Target, a DUF3173 domain-containing protein from Bacillota: MSVTICKDDLIEMGYKKYQAISLIRQAKAIMVHQKGCPYYNNKRLGRVPREVVEEILGVSFELEMSGINE

Starting binder, a nanobody (VHH) of 121 residues: QVQLVESGGGLVQPGGSLRLSCAASGFNFEDYIMNWVRQPPGKGLEWVSGILFDGSHTTYADSVEGRFTIIRDNDKKMVYLQMTSLKTEDTAVYYCARYGDSDDGGIFLHEGQGTQVTVSS

Predicted complex (target, then binder):
């Protein structure tokens, strides 16, 4: 499972195009302003930490894509 | 043109309540996560609360959790912040915002002129 996520991943999960864009933008803002990571102050950067997107949505993707077999 | 217009601020006593409103126009409101941020006197911007597209998930800064409630109305293009149990530390200019890139390529909060909340005896 990728530790990063892009808008195309979110669209494939069923989000509308602008919702996916908004999630990526919100995640970048969190990385810059709340987590102190100015690398994400970049319009061209298309991938963000998946964990941050999970925080925004209030869900976890780990169980859906897990390599953990039971 | 994107516009965010905050209102509802004022002077209240500690322990009091206020409801802030934000009227949004010029963009497809229901496709955006909406936030409240605030700027206390002499300090930088501080994130307060966020609300998902359909209102199904809300988040709060630790300092306001349990006291503040963010609500959105996508039909009216409105965001609200219901504030209760106000403290002097909540004194700030409050802004309605979208987190996201500016058209200039930077990450930037998109904000209006703000509304002043003053909590004082």
């Amino acid at each position: 499972m990728s530790v990063t996520i892009c808008k195309d991943d979110l669209i494939e999960m069923g989000y509308k195009k602008y919702q996916a864009i908004s999630l990526i933008r919100q995640a970048k803002a969190i990385m810059v302003h709340q987590k102190g990571c100015p690398y994400y102050n970049n319009k061209r950067l298309g991938r963000v930490p998946r964990e941050v997107v999970e925080e925004i949505l209030g869900v976890s993707f780990e169980l859906e894509m897990s390599g953990i077999n039971e | 043109q994107v516009q965010l217009v905050e209102s509802g601020g004022g002077l209240v006593q500690p322990g009091g309540s206020l409801r802030l409103s934000c009227a949004a126009s010029g963009f497809n409101f229901e496709d955006y996560i909406m936030n409240w941020v605030r700027q206390p006197p002499g300090k930088g911007l501080e994130w307060v609360s966020g609300i998902l597209f359909d209102g199904s998930h809300t988040t709060y800064a630790d300092s306001v959790e349990g006291r503040f409630t963010i609500i959105r109305d996508n039909d009216k293009k409105m965001v609200y912040l219901q504030m209760t149990s106000l403290k002097t530390e909540d004194t700030a200019v409050y802004y309605c915002a979208r987190y996201g890139d500016s058209d200039d390529g930077g990450i930037f909060l998109h904000e209006g002129q703000g509304t002043q909340v003053t909590v004082s005896s």

The site was largely helical, covering target residues between Y15 and K43 and a second stretch from E55 to G58. Numbering is sequential along each chain and follows no antibody scheme. In the starting complex, binder F53 lay against target Q19, S22 and L23, and binder I33 against target L23 and Q26. Binder L52 and H57 met target L57, binder D31 formed a salt bridge with target K16, and binder N35 hydrogen-bonded to target Q26.

All structures and outcomes were computed from models of the interface, and none was measured. Each candidate introduced substitutions into the baseline, the best binder up to that point.

F53->N/G105->E was predicted to bind more weakly than the starting design. It replaced the ring against target Q19, S22 and L23 with a small amide, and put an acid where glycine had grazed target N41, N42 and K43. The candidate could not be placed reliably, so its contacts and the share of each substitution were unknown.

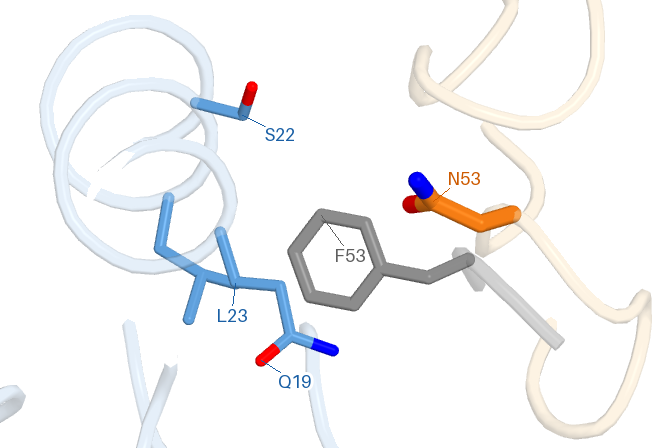
F53->N with target Q19, S22 and L23; close-ups show the old side chain in gray, the new one in orange and target residues in blue. The close-ups each come from a single predicted structure, whose polar contacts are dashed; only those that persist from model to model count as bonds in the text.

F53->W/G100->S was predicted to bind more tightly and became the baseline. The tryptophan kept target Q19 and L23, gave up S22, and reached Y15 and L57. Binder S100 made a backbone hydrogen bond with target R25, which the glycine had only brushed. The larger ring plausibly covered more nonpolar surface, although the gain could not be assigned to either substitution alone.

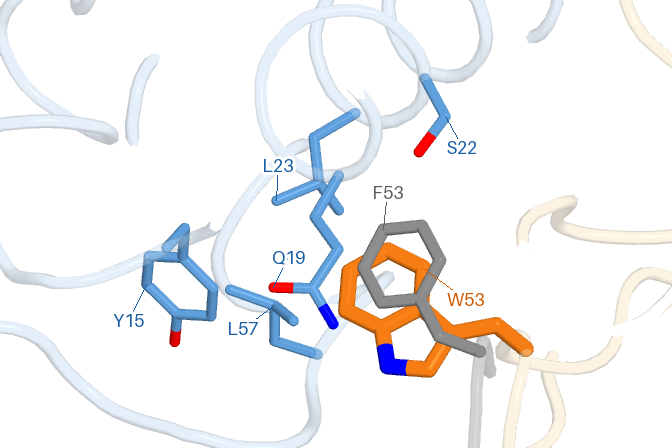
F53->W with target Y15, Q19, S22, L23 and L57.

With W53->L/I107->T, predicted binding was much weaker. Leucine replaced the ring spanning target Y15, Q19, L23 and L57, while threonine replaced a side chain in marginal contact with target N41. No dependable pose emerged. Loss of the broad aromatic surface was a likely cause, but the pair did not isolate it.

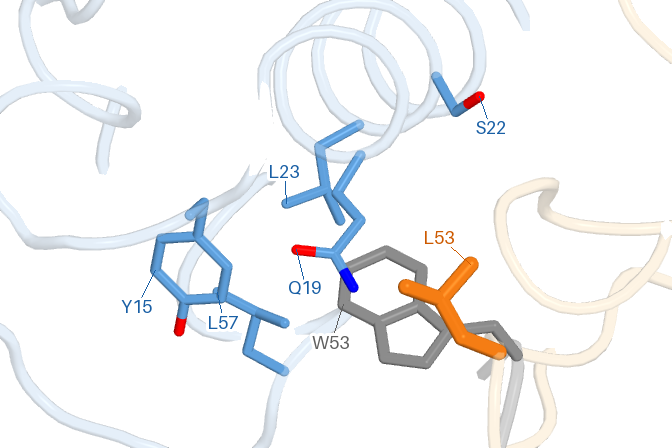
W53->L with target Y15, Q19, S22, L23 and L57.

The single substitution I33->N was predicted to weaken binding. Isoleucine had rested against target S22, L23 and Q26. Asparagine hydrogen-bonded to target S22 and Q26 but left L23, and binder W53 lost target L57. Polar groups must shed water to enter an interface, so the new hydrogen bonds may not have repaid the lost hydrophobic packing.

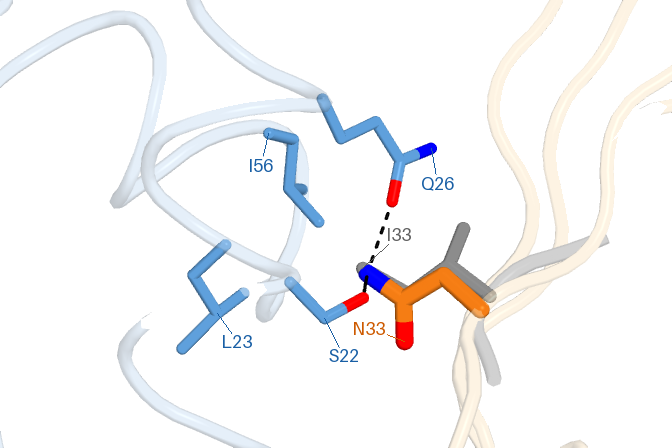
I33->N with target S22, L23, Q26 and I56.

The W53->S candidate was also expected to bind more weakly. Of the tryptophan's contacts with target Y15, Q19, L23 and L57, serine retained only a faint touch on Q19. The binder shifted, and its H57 lost a hydrogen bond to the backbone of target E55. Made alone, this substitution suggested that the patch needed a large nonpolar side chain.

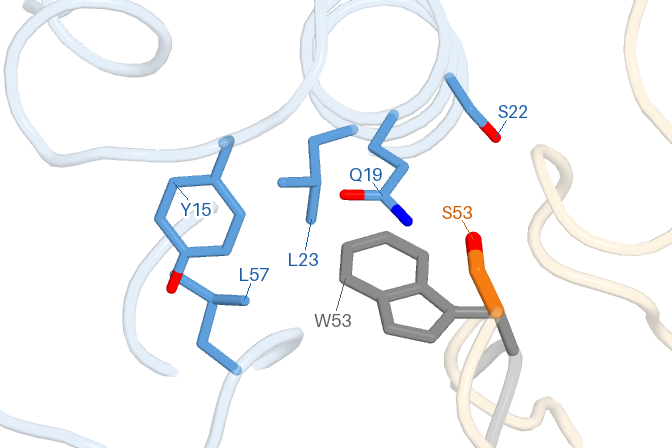
W53->S with target Y15, Q19, S22, L23 and L57.

E30->D/F108->V lowered predicted affinity. Neither acid at binder position 30 engaged the target steadily. Binder F108 had lain against target A29 and H33, whereas valine made no lasting contact, and binder W47 also left target I30. Uncovering this part of the helix may have caused the decline, though the substitutions were not tested separately.

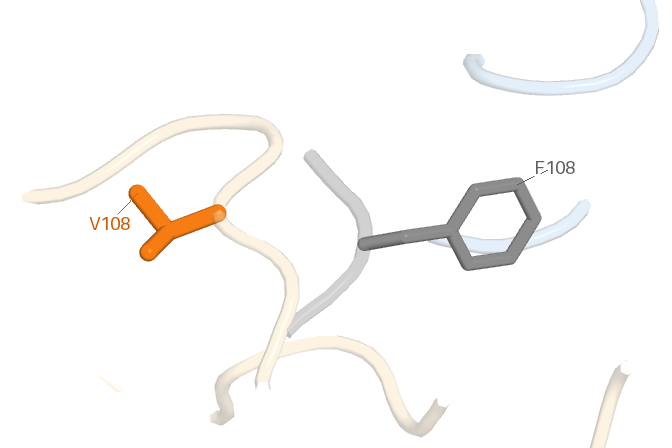
F108->V, with the old binder laid onto the new pose and no target residue near enough to be drawn.

H57->R was predicted to tighten binding and was carried forward. Histidine had contacted target L57 and G58 and hydrogen-bonded to the backbone of E55. Arginine kept these interactions and added a hydrogen bond to the backbone of target I56, probably because its long side chain and multiple donors suited neighbouring carbonyls. The pose also moved, bringing binder Y32 against target Y18.

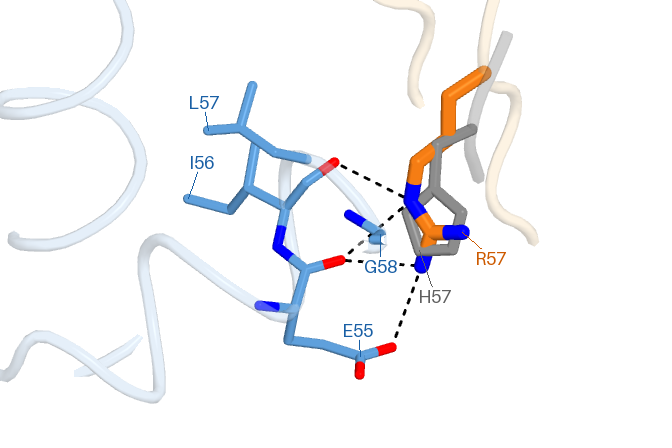
H57->R with target E55, I56, L57 and G58.

For D101->Q, the model indicated much weaker binding than for the new baseline. Aspartate had formed a salt bridge with target R25 and leaned on target K43, while neutral glutamine found no stable partner. A backbone hydrogen bond between binder G105 and target K43 also disappeared. In this baseline, the negative charge seemed to hold the binder's loop against the basic residues.

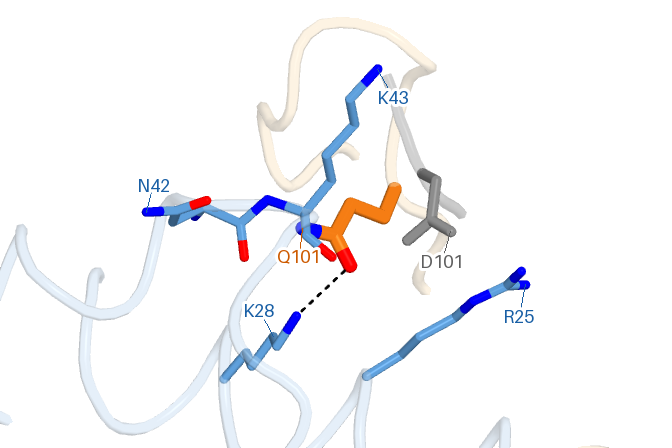
D101->Q with target R25, K28, N42 and K43.

The S100->F candidate was predicted to bind more tightly and became the baseline. Serine had by then only skimmed target R25, whereas phenylalanine settled against target A29 and H33. Binder N28 gained target Y18, and binder W47 gained target Q34. Binder D101 lost its contacts with target R25 and K43, so the new packing apparently outweighed a salt bridge that had looked important in the previous arrangement.

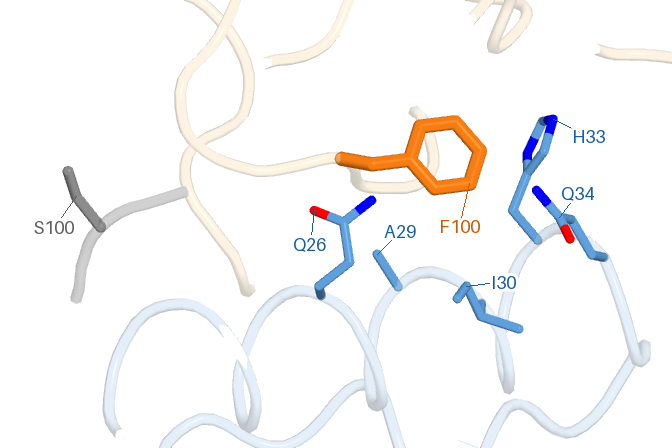
S100->F with target Q26, A29, I30, H33 and Q34, the old binder laid onto the new pose.

L52->D caused a large drop in predicted affinity. The leucine had made a nonpolar contact with target L57, and the aspartate candidate had no well-defined binding pose. A carboxylate beside a hydrophobic side chain would lose water without gaining a partner, which offered a likely explanation.

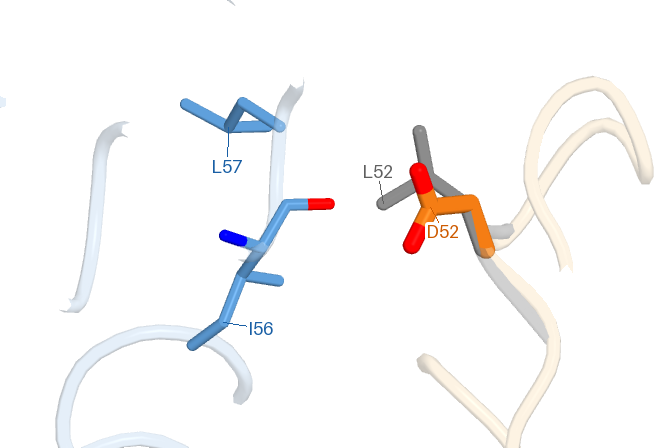
L52->D with target I56 and L57, the candidate laid onto the earlier design's pose.

W53->F/F100->S was predicted to bind much more weakly. The smaller ring at binder position 53 touched target Q19, S22 and L23 but no longer reached Y15 or L57. Serine exchanged the packing against target A29 and H33 for a backbone hydrogen bond with R25. Both patches lost aromatic coverage, and both losses may have contributed.

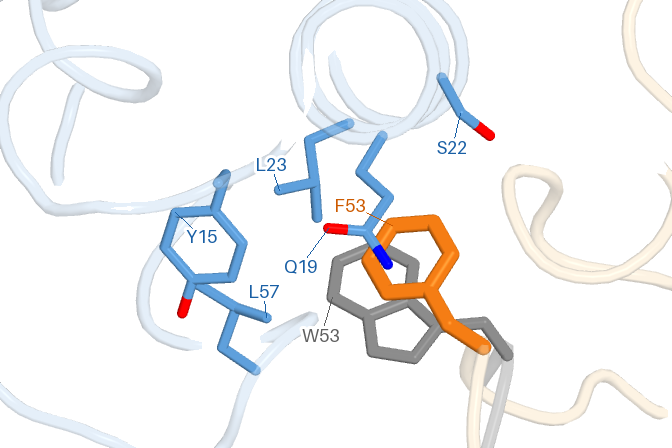
W53->F with target Y15, Q19, S22, L23 and L57.

For R57->H/F108->K, computed binding was weaker. Histidine kept the hydrogen bond to the backbone of target E55 but not that to I56. Binder position 108 had no persistent contact as either phenylalanine or lysine. Binder N28 left target Y18, and the return of the salt bridge between binder D101 and target R25 evidently did not compensate.

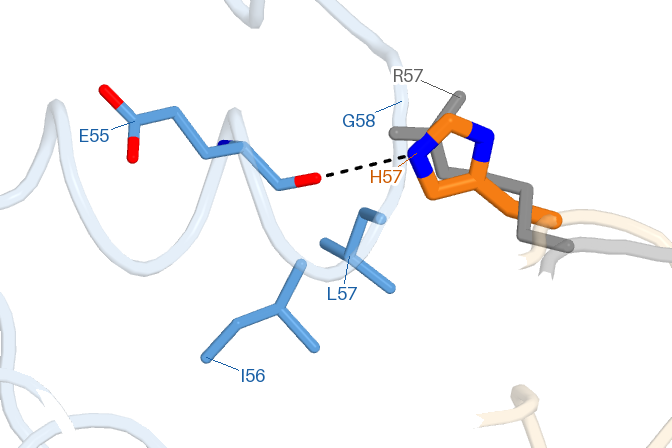
R57->H with target E55, I56, L57 and G58.

R57->H alone was predicted to weaken binding greatly. Histidine lay against target I56, L57 and G58 and bonded to the E55 backbone, but again lacked the bond to I56. Binder N28 and Y32 both lost target Y18, and binder I33 lost its backbone hydrogen bond with target S22. Arginine therefore appeared to support contacts well beyond its own.

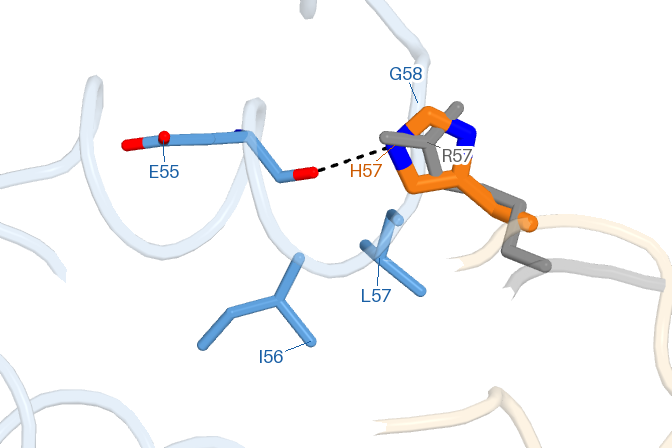
R57->H as a single substitution, with target E55, I56, L57 and G58.

Y32->E/W53->F gave much weaker modelled binding. Tyrosine had rested on target Y18, while glutamate scarcely reached target S22. Phenylalanine held target Q19 and L23 without the tryptophan's reach to Y15 and L57. The binder moved, and its R57 lost the bond to the target I56 backbone. Either lost aromatic contact could have contributed to that movement.

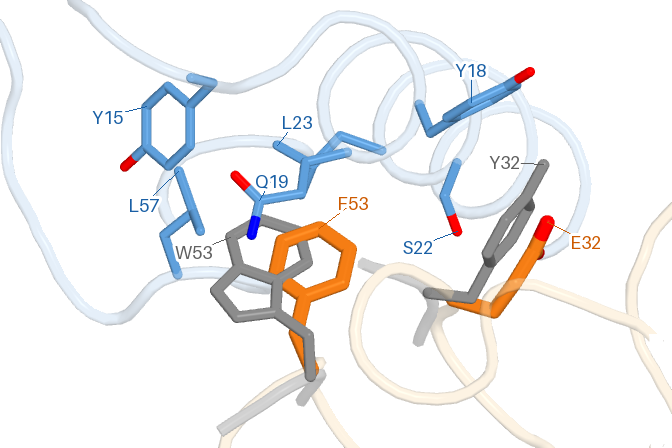
Y32->E/W53->F with target Y15, Y18, Q19, S22, L23 and L57.

The Y32->E/R57->H candidate was expected to bind more weakly than the baseline. Glutamate again only grazed target S22, and target Y18 lost both binder Y32 and N28. Histidine touched target I56 without bonding to its backbone. These losses were consistent with a looser hold on both regions.

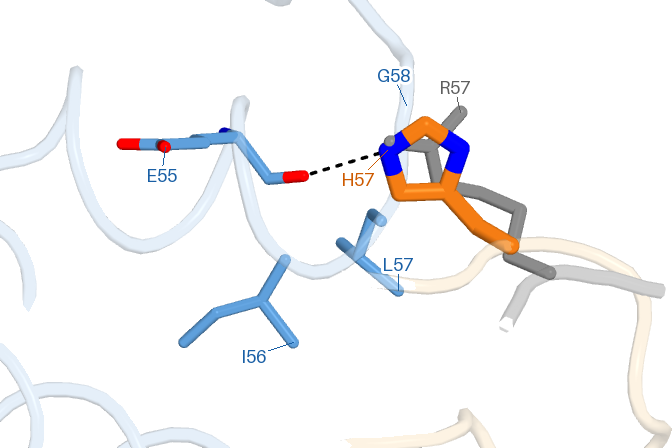
R57->H from the Y32->E/R57->H candidate, with target E55, I56, L57 and G58.

R57->H/F100->D reduced predicted affinity. Histidine lacked the bond to target I56, and aspartate gave up target A29 and H33 for a glancing contact with R25. In the altered pose, binder D101 and D104 formed salt bridges with target R25, but binder D31 lost its bridge to target K16. The contacts did not clearly explain why the pairs containing R57->H fared less badly than that substitution alone.

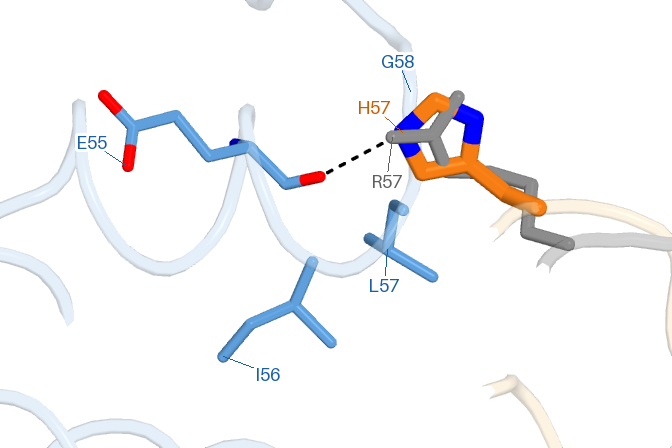
R57->H from the R57->H/F100->D candidate, with target E55, I56, L57 and G58.

The best design carried F53->W/H57->R/G100->F, with position 100 changed by way of serine. It was predicted to bind much more tightly than the start, and its modelled interface was moderately confident.

Final sequence: QVQLVESGGGLVQPGGSLRLSCAASGFNFEDYIMNWVRQPPGKGLEWVSGILWDGSRTTYADSVEGRFTIIRDNDKKMVYLQMTSLKTEDTAVYYCARYFDSDDGGIFLHEGQGTQVTVSS

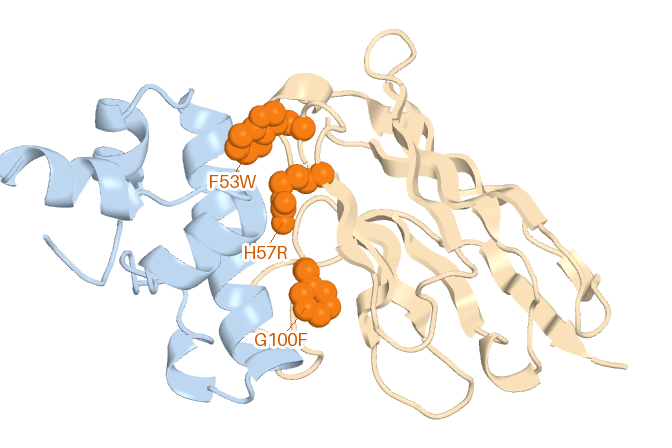
The whole final complex, with the target in pale blue, the binder in pale orange and side chains that differ from the start as orange spheres.

Overall, the predictions favored large aromatic side chains at two binder positions: tryptophan at 53, spanning target Y15, Q19, L23 and L57, and phenylalanine at 100, against target A29 and H33. They also favored arginine at binder position 57, hydrogen-bonding to the backbone of target E55 and I56. Nonpolar binder residues I33 and L52 suited target L23 and L57, respectively. Binder Y32 against target Y18 also appeared useful, although it was never changed alone.

The predictions disfavored smaller side chains at binder position 53, a return to histidine at 57, and polar or acidic replacements at the packing positions. Removing the charge of binder D101 was costly while it paired with target R25, but added hydrogen bonds or salt bridges did not rescue candidates that gave up the packing at binder position 33 or 100.